# Nanobody recognition of a coiled coil protein from Planctomycetota

## The target and its helical site

The target is a coiled coil domain-containing protein from Planctomycetota, and the sequence used may be only one domain of it. The binder is a nanobody, a single antibody domain that reaches its target mainly through three loops, CDR1, CDR2 and CDR3. Everything reported here, structures and effects alike, is a plausible prediction from a structural model that no experiment has checked.

Target sequence: MSTRKSELLAALIHDLKQERDELKLKVHLGKMELQQEWQALEDKLDTLNRRYDPLKDAVEETAEDVWDSLKLVGGEISEGFERIRKSL

Starting nanobody: EVQLVESGGGLVQPGGSLRLSCVGSGRFSSDYSNGWYRQAPGQEPEFLARILGSGSTSYADSVKGRFTISRDLAKSTVYLQMDYLKPEDTAVYYCNAFNRRLLEMAWGQGTQVTVSS

Here is the predicted structure of the unmutated complex.
């Protein structure tokens, strides 16, 4: 069964939000540099979520370059969380 | 490309328990998260639980404290332990697997859970 691009991006955002919540406590106990990187990633996730929100209920295809841009930001956030996890 | 098969559904009395299983056709690498959802007739699908590659779990408020998601990576299997079942838990239950690196999602075909006296 195929899955729409909007549903895939929603799944990515939901997983990132869960990872954010998991890491938040651990980062709070960590070094200031890690906390600063954390804040930058949290801001990016908030921005990604705000850009996604109007698209989640769209019945028409969103332009491919918009989806590629959102996927790129999501990937950057995911890689950032991985770096934070490895530094704990 | 992972294929998923749910099992463990059935008829149970209120207050009872069931354990659902979801077997994947391949290993769930660390890029995978797994989730459980349900859909009753005439209702929108409802998120129940998710487990990330890290092992982090989250639950919908409606099932928190009653349902537990877990995963056995060696068996490529995701579980949903459902306790203190109520008639409103009656639905078709679906598992999924989401690879967040590849942005690929797979769904099982569903298993029916019926809670009735």
């Amino acid at each position: 069964m195929s899955t729409r691009k909007s549903e895939l991006l929603a799944a990515l955002i939901h997983d990132l939000k869960q990872e954010r919540d998991e890491l938040k406590l651990k980062v709070h106990l960590g070094k200031m540099e890690l906390q600063q990187e954390w804040q930058a990633l949290e801001d990016k996730l908030d921005t990604l979520n705000r850009r996604y929100d109007p698209l989640k209920d769209a019945v028409e295809e969103t332009a491919e370059d918009v989806w590629d841009s959102l996927k790129l930001v999501g990937g950057e956030i995911s890689e950032g969380f991985e770096r934070i996890r490895k530094s704990l | 490309e992972v294929q998923l098969v749910e099992s463990g559904g059935g008829l149970v009395q209120p207050g009872g328990s069931l354990r659902l299983s979801c077997v994947g056709s391949g290993r769930f690498s660390s890029d995978y998260s797994n989730g459980w959802y349900r859909q009753a007739p005439g209702q929108e699908p409802e998120f129940l639980a998710r487990i990330l590659g890290s092992g982090s779990t989250s639950y919908a408020d409606s099932v928190k404290g009653r349902f537990t998601i877990s995963r056995d990576l060696a068996k490529s299997t995701v579980y949903l332990q459902m306790d203190y079942l109520k008639p409103e838990d009656t639905a078709v239950y679906y598992c999924n697997a989401f690879n967040r690196r590849l942005l690929e999602m797979a769904w099982g075909q569903g298993t029916q859970v019926t809670v009735s006296s």

Numbering is sequential along each chain.

The site lay on helices. One part was greasy, with target Leu8, Ala11 and Leu12. Beside it ran a polar, largely acidic stretch: Asp15, Gln18, Glu19 and Glu22. Lys71 and Ser78 came from a later part of the chain.

In the starting model, CDR3 covered the greasy part with binder Phe98 and Leu103, while Arg100 paired with target Glu19 and hydrogen-bonded to Ser78. CDR2 covered the polar stretch: Arg50 paired with Asp15, Leu52 packed nearby, and Ser54, Ser56 and Ser58 lay around Gln18 and Glu22. From CDR1, Ser33 hydrogen-bonded to Asp15.

Each step below was compared with the reference, meaning the best design up to that point.

## CDR1 and the center of the interface

The first step was a single CDR1 mutation, serine 33 to phenylalanine. It was predicted to be severely damaging, and the reference stayed as it was. Ser33 had made a hydrogen bond to target Asp15. The model could not place the variant reliably, so its new contacts are unknown. A likely reason is that phenylalanine is much bulkier than serine and cannot replace that hydrogen bond with its side chain.

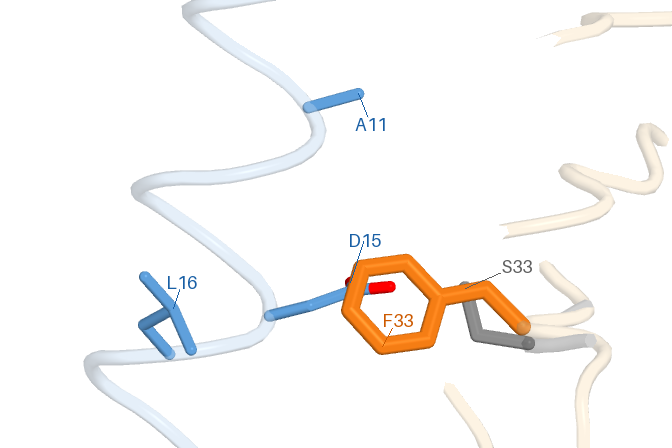
Serine 33 to phenylalanine, laid onto the earlier design's pose, with the old side chain gray, the new one orange and target Ala11, Asp15 and Leu16 blue. These views use one predicted model apiece and draw its polar contacts as dashes; the text counts only contacts that most of the models share.

The second step paired leucine 52 to methionine in CDR2 with phenylalanine 98 to aspartate in CDR3. The pair was far inferior by the score and was dropped. Leu52 had packed against target Asp15, Gln18 and Glu19, and Phe98 against Leu8, Ala11 and Leu12. No dependable pose emerged for the double mutant. Placing a charged aspartate against a greasy patch probably hurt, though the two mutations were not separated.

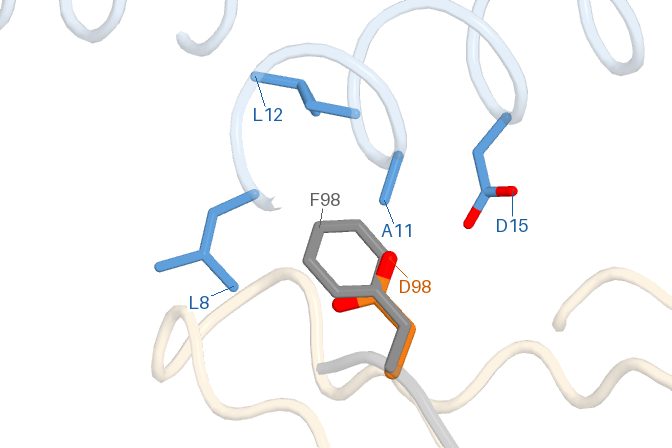
Phenylalanine 98 to aspartate, laid onto the earlier design's pose, near target Leu8, Ala11, Leu12 and Asp15.

## The CDR3 tip and the CDR2 strand

Next came leucine 103 to isoleucine, in CDR3. The mutation was predicted to be tolerated, scoring about level with the reference, which was kept. Leu103 had packed on target Leu12 and Lys71; isoleucine packed on Leu12 and Leu8 instead, while neighboring Phe98 lost its contact with Leu8. The near tie is plausible because the two side chains are similar in size and equally greasy.

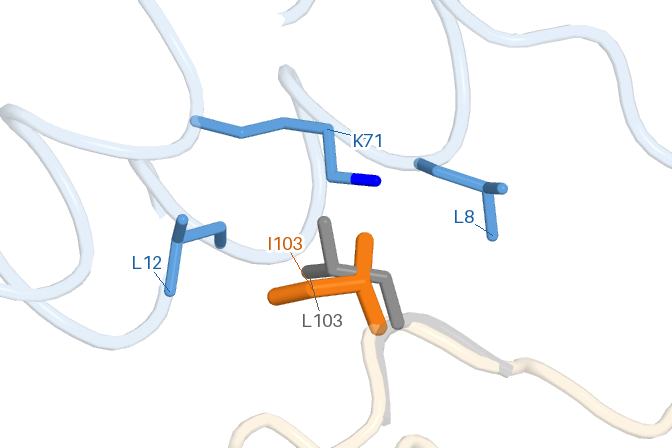
Leucine 103 to isoleucine beside target Leu8, Leu12 and Lys71.

The following step joined serine 56 to threonine in CDR2 with arginine 100 to serine in CDR3. Computed binding went down sharply, and neither mutation was carried forward. Ser56 had hydrogen-bonded to target Gln18 through both its backbone and its side chain. Arg100 had packed on Leu12, formed a salt bridge with Glu19 and hydrogen-bonded to Ser78. The variant's pose was too uncertain to read. Serine has no charge with which to keep the salt bridge, which may account for much of the loss, but the threonine could have contributed.

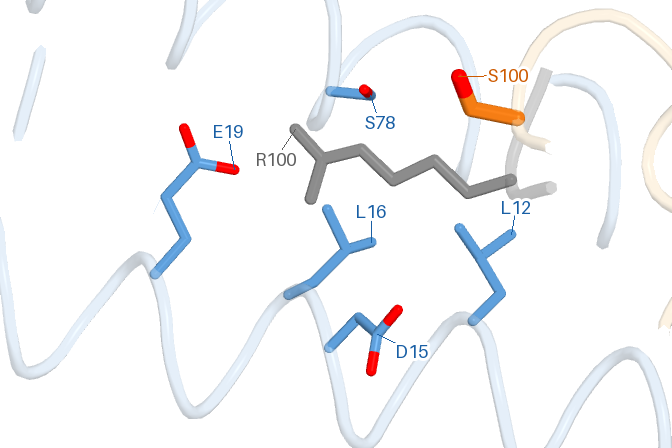
Arginine 100 to serine, laid onto the earlier design's pose, near target Leu12, Asp15, Leu16, Glu19 and Ser78.

Two CDR2 mutations were then made together: arginine 50 to lysine and leucine 52 to glycine. They were predicted to destabilize the complex strongly, so the reference did not change. Arg50 had formed a salt bridge with target Asp15 and a hydrogen bond to Gln18, while Leu52 had packed on Asp15, Gln18 and Glu19. The new interface could not be modelled with confidence. Lysine keeps the positive charge, so the loss of leucine's whole side chain is the more obvious suspect, but the step cannot prove it.

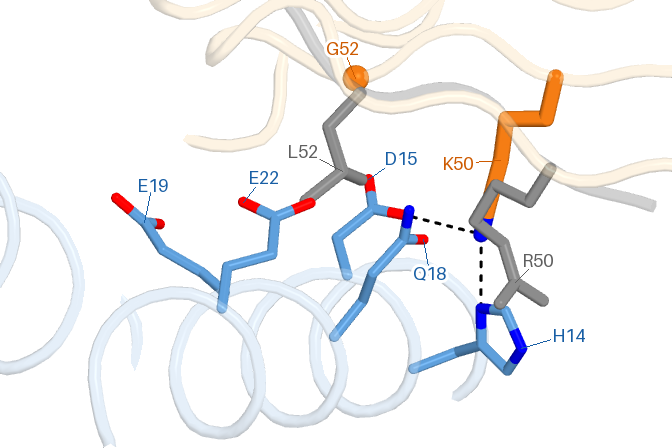
Arginine 50 to lysine and leucine 52 to glycine, with target His14, Asp15, Gln18, Glu19 and Glu22.

## Position 50 and the greasy end of CDR3

Arginine 50 to tyrosine, in CDR2, was tried with leucine 103 to methionine, in CDR3. The double mutant was superior by the score and became the new reference. Arg50's salt bridge with target Asp15 and hydrogen bond to Gln18 gave way to Tyr50 packing on His14 and Asp15, with a hydrogen bond to Asp15. Met103 kept Leu12 and Lys71 and added Leu8 and Trp67. Binder Arg100 also gained a salt bridge with Asp15. The wider greasy contact of methionine may have helped, but the gain belongs to the pair.

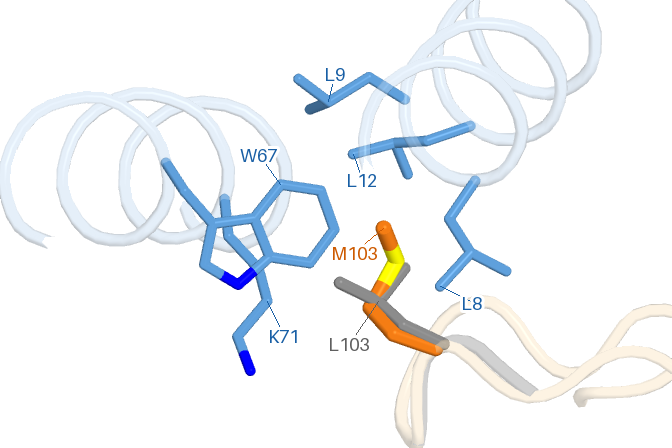
Leucine 103 to methionine among target Leu8, Leu9, Leu12, Trp67 and Lys71.

The next step changed two CDR3 neighbors, methionine 103 to arginine and glutamate 104 to alanine. This was predicted to weaken binding severely, and the reference was retained. Met103 had packed on target Leu8, Leu12, Trp67 and Lys71; Glu104 had made only slight contact with Leu8. No trustworthy contacts were available for the variant. An arginine here would bring positive charge close to Lys71 and into greasy surroundings, a probable cause, although the alanine was never tested alone.

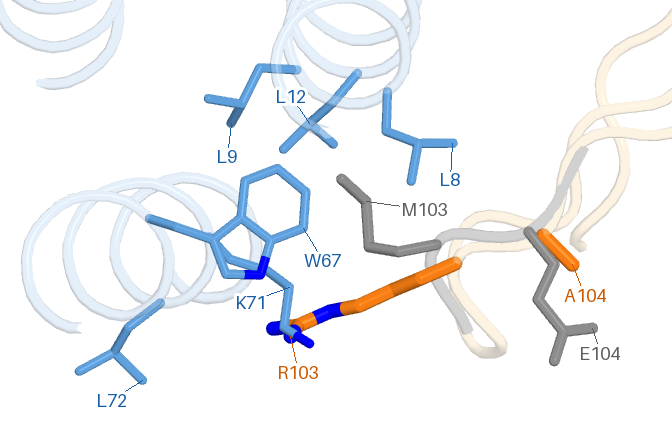
Methionine 103 to arginine and glutamate 104 to alanine, laid onto the earlier design's pose, near target Leu8, Leu9, Leu12, Trp67, Lys71 and Leu72.

Asparagine 34 to leucine, in CDR1, was combined with serine 56 to histidine, in CDR2. Together they were predicted to be advantageous, and both passed into the new reference. Position 34 had no steady target contact before or after. Ser56 had packed on target Glu22 and hydrogen-bonded to Gln18 through its backbone; His56 kept only the packing on Glu22. Elsewhere, Arg100 gained packing on Leu16 and Leu52 lost its contact with Asp15. These contacts do not clearly explain the improvement, and neither mutation can claim it.

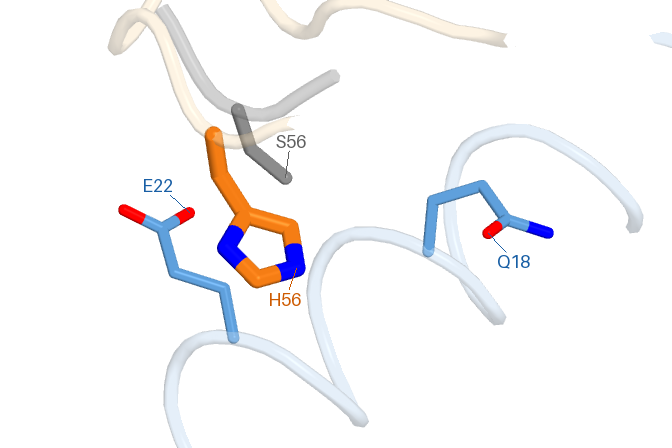
Serine 56 to histidine beside target Gln18 and Glu22.

## The polar stretch under CDR2 and Arg100

Serine 58 to leucine, in CDR2, was tested with arginine 100 to lysine, in CDR3. The result was far inferior by the score, and the reference stood. Ser58's hydrogen bond to target Gln18 became simple packing. Arg100 had packed on Leu12 and Leu16, bridged Asp15 and Glu19, and hydrogen-bonded to Ser78; Lys100 only grazed Leu12 and Ser78. Around them, binder Phe47 lost His14, Tyr50 lost Gln18, and Leu52 exchanged Glu19 for Asp15. The lost salt bridges probably mattered: lysine has the right charge, but did not re-form them in the model.

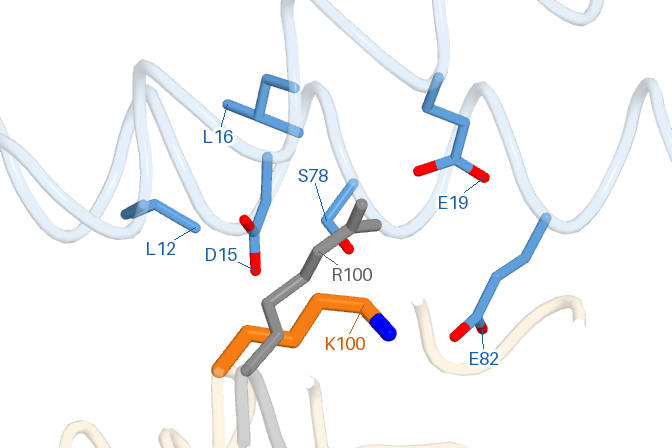
Arginine 100 to lysine, with target Leu12, Asp15, Leu16, Glu19, Ser78 and Glu82.

Tyrosine 50 to valine, in CDR2, was a lone mutation. It was predicted to destabilize the complex, and Tyr50 was kept. The tyrosine had packed on target His14, Asp15 and Gln18 and hydrogen-bonded to Asp15, whereas valine made only faint contact with Gln18. Arg100 also lost its packing on Leu12 and Leu16, and Met105 its packing on Glu7; Met103 gained Trp67. Valine is smaller and its side chain cannot hydrogen-bond, a sensible explanation for the drop.

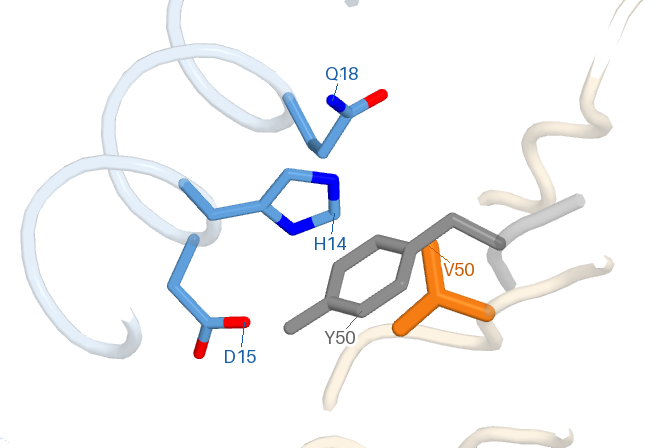
Tyrosine 50 to valine near target His14, Asp15 and Gln18.

Histidine 56 to lysine, also in CDR2, came next. Computed binding went down, and histidine remained in the reference. Both side chains packed on target Glu22, and the only other change was a gain, Met103 packing on Trp67. The contacts therefore leave the result unexplained, the more so because a positive lysine might have been expected to suit an acidic neighbor.

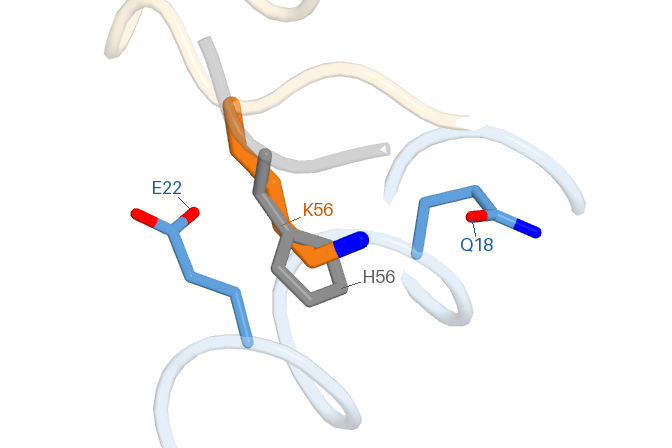
Histidine 56 to lysine beside target Gln18 and Glu22.

## The CDR2 edge and the CDR3 core

At the edge of CDR2, serine 54 was mutated to tryptophan. The change was predicted to strengthen binding and was carried forward. Ser54 had made one hydrogen bond to target Glu22. Trp54 kept a hydrogen bond to that residue and also packed on Glu19, Glu22 and Arg85. The large aromatic side chain offers far more contact surface than serine, which probably explains the gain.

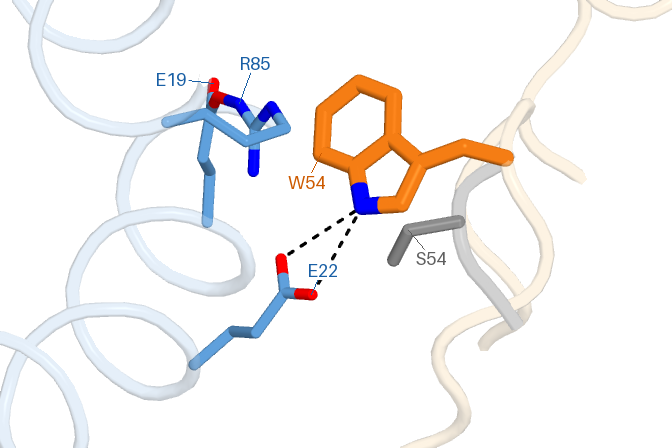
Serine 54 to tryptophan against target Glu19, Glu22 and Arg85.

Histidine 56 to glutamine, in CDR2, and phenylalanine 98 to histidine, in CDR3, were introduced together. The pair was predicted to be highly damaging and was rejected. His56 had packed on target Glu22, and Phe98 on Ala11, Leu12 and Asp15. The model gave no reliable placement for the variant. Histidine is smaller and more polar than phenylalanine, so it probably suited the greasy patch less well, but glutamine's share is unknown.

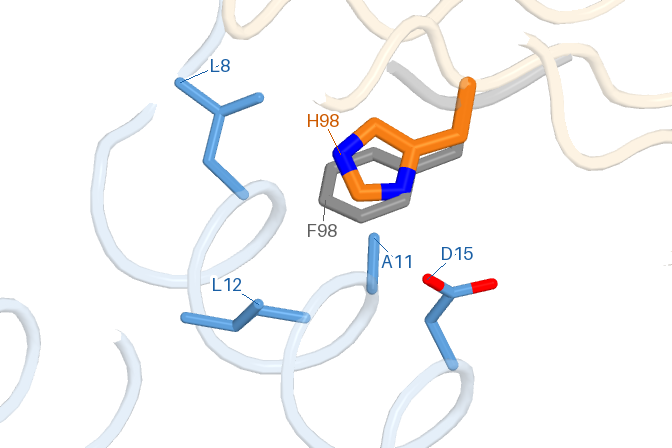
Phenylalanine 98 to histidine, laid onto the earlier design's pose, near target Leu8, Ala11, Leu12 and Asp15.

Arginine 100 to glutamate, in CDR3, reversed a charge in a single mutation. By the score it was far inferior, leaving the reference unchanged. Arg100 had bridged target Asp15 and Glu19, packed on Leu12 and hydrogen-bonded to Ser78. The glutamate variant had no dependable pose. Repulsion between its negative charge and the two acidic target residues is the likely cause.

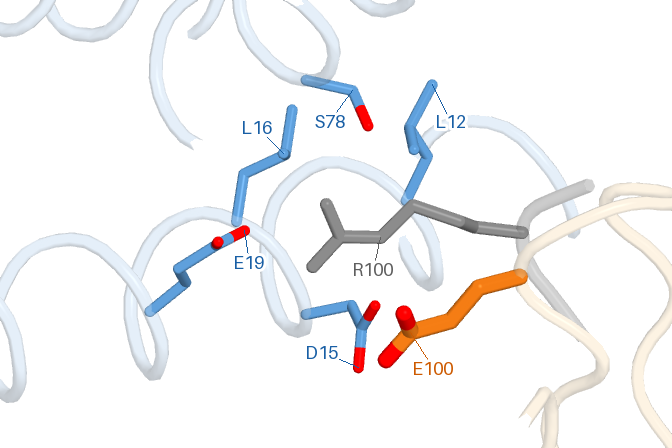
Arginine 100 to glutamate, laid onto the earlier design's pose, near target Leu12, Asp15, Leu16, Glu19 and Ser78.

Two CDR2 positions then changed at once, tyrosine 50 to arginine and histidine 56 to serine. The outcome was neutral, with a score close to the reference, which was not replaced. Arg50 packed on target His14 and formed a salt bridge with Asp15, in place of tyrosine's packing and hydrogen bond. Ser56 hydrogen-bonded to Gln18, through its backbone as well, and to Glu22. Leu52 gained Asp15 and Phe98 gained Leu8, but Phe98 lost Asp15 and Arg100 lost Leu12. Ser58 traded its hydrogen bond to Gln18 for packing. Such mixed gains and losses fit a near tie.

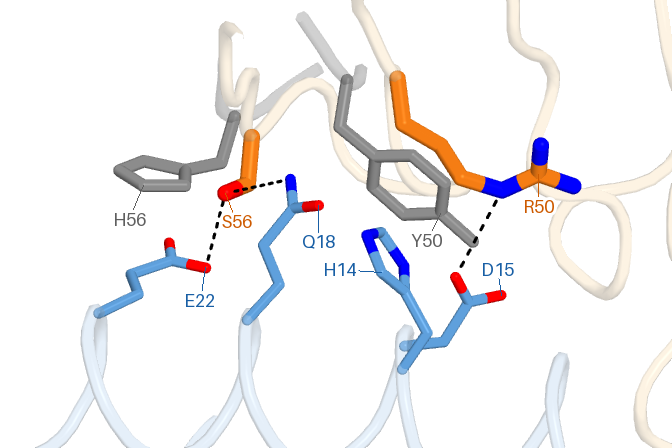
Tyrosine 50 to arginine and histidine 56 to serine, with target His14, Asp15, Gln18 and Glu22.

## The end of CDR3 and the floor of CDR2

Alanine 106 to aspartate, near the end of CDR3, was the next mutation. It was predicted to weaken binding greatly, and alanine was kept. Neither residue had a steady target contact. The effects appeared elsewhere: Arg100 lost its salt bridge with target Asp15, and Leu52 exchanged Glu19 for Asp15. The lost bridge may be part of the reason, but the contacts do not fully explain so large a drop.

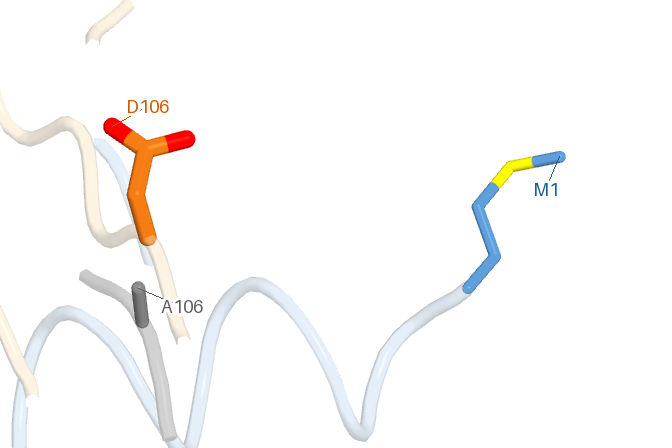
Alanine 106 to aspartate, with target Met1.

Tyrosine 50 to arginine was then made by itself, with His56 left in place. This version was superior by the score and became the reference. Tyrosine's packing on target His14, Asp15 and Gln18 and its hydrogen bond to Asp15 were replaced by packing on His14 and a salt bridge with Asp15. Leu52 gained Asp15, and His56 gained hydrogen bonds to Gln18, one through its backbone. Ser58 lost its hydrogen bond to Gln18, Phe98 lost Asp15 and Arg100 lost Leu12. Pairing opposite charges at Asp15 is a reasonable explanation for the benefit.

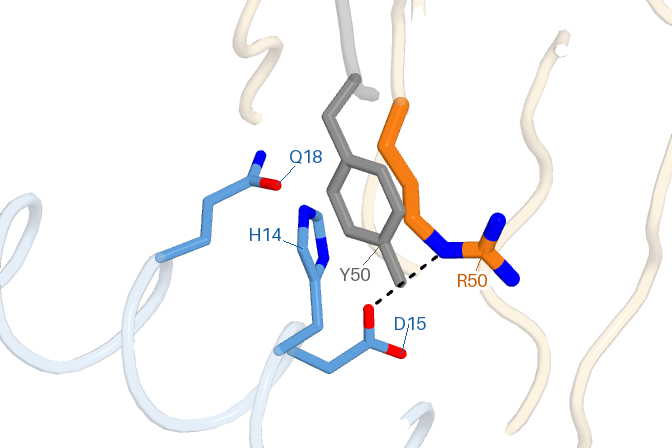
Tyrosine 50 to arginine near target His14, Asp15 and Gln18.

Serine 58 to aspartate, in CDR2, was joined by glutamate 104 to glycine, in CDR3. The pair was predicted to be strongly damaging, and the reference held. Asp58 still packed on target Gln18, and Gly104, like Glu104, only grazed Leu8. Arg50 gained a hydrogen bond to His14, but Phe47 lost His14 and Leu52 lost Gln18 and Glu19. Extra negative charge near an acidic site may have contributed, though the two mutations were not separated.

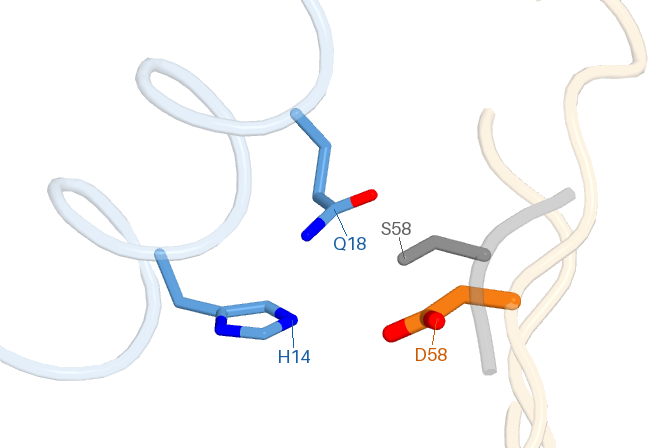
Serine 58 to aspartate near target His14 and Gln18.

## The final interface and what this target wants

The last reference was the best design overall, and its predicted binding was far better than that of the starting nanobody. It differed from the start by leucine 34, tryptophan 54, histidine 56 and methionine 103; position 50 had returned to its original arginine.

Final nanobody: EVQLVESGGGLVQPGGSLRLSCVGSGRFSSDYSLGWYRQAPGQEPEFLARILGWGHTSYADSVKGRFTISRDLAKSTVYLQMDYLKPEDTAVYYCNAFNRRLMEMAWGQGTQVTVSS

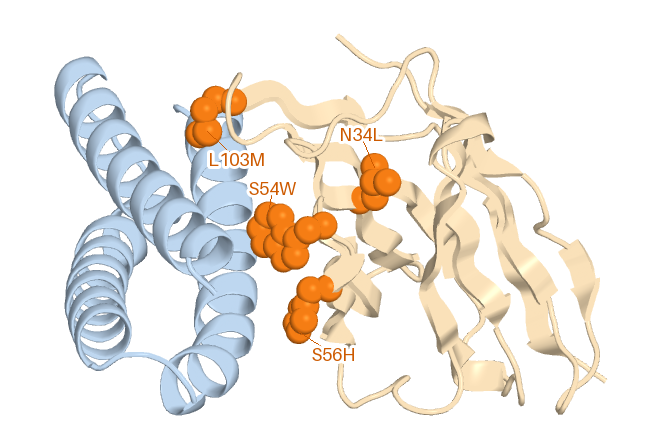
The whole final complex, with the target pale blue, the binder pale orange and the side chains that differ from the start shown as orange spheres.

The predictions favored a binder that matched the two characters of this site. Against target Leu8, Ala11 and Leu12, they favored greasy side chains at binder positions 98 and 103. Phenylalanine was never bettered at 98, although aspartate and histidine were tried only alongside other mutations. At 103, leucine and isoleucine were nearly equal; methionine arrived in a winning pair, and arginine in a losing one.

Facing target Asp15 and Glu19, positive charge was favored. Arginine 100 was the clearest case: glutamate failed on its own, while serine and lysine failed in pairs. At position 50, arginine beat tyrosine in the later background and tyrosine beat valine, so a side chain able to engage Asp15 seemed important. The earlier success of tyrosine came together with methionine 103 and does not contradict this.

Along the CDR2 edge, a large aromatic residue at 54 was favored for reaching Glu19, Glu22 and Arg85. Histidine at 56 outscored lysine directly and, with arginine at 50, compared well with serine. Leucine 52 and serine 58 were best left alone, though their replacements were never tested singly. Small residues were also favored at 33 and 106, where phenylalanine and aspartate, respectively, were costly.

The main things to avoid, according to these predictions, were negative charge facing the acidic stretch, polar or charged groups against the leucines, and bulk at position 33. Position 106 adds a caution: a residue without steady target contact can still matter to the predicted complex.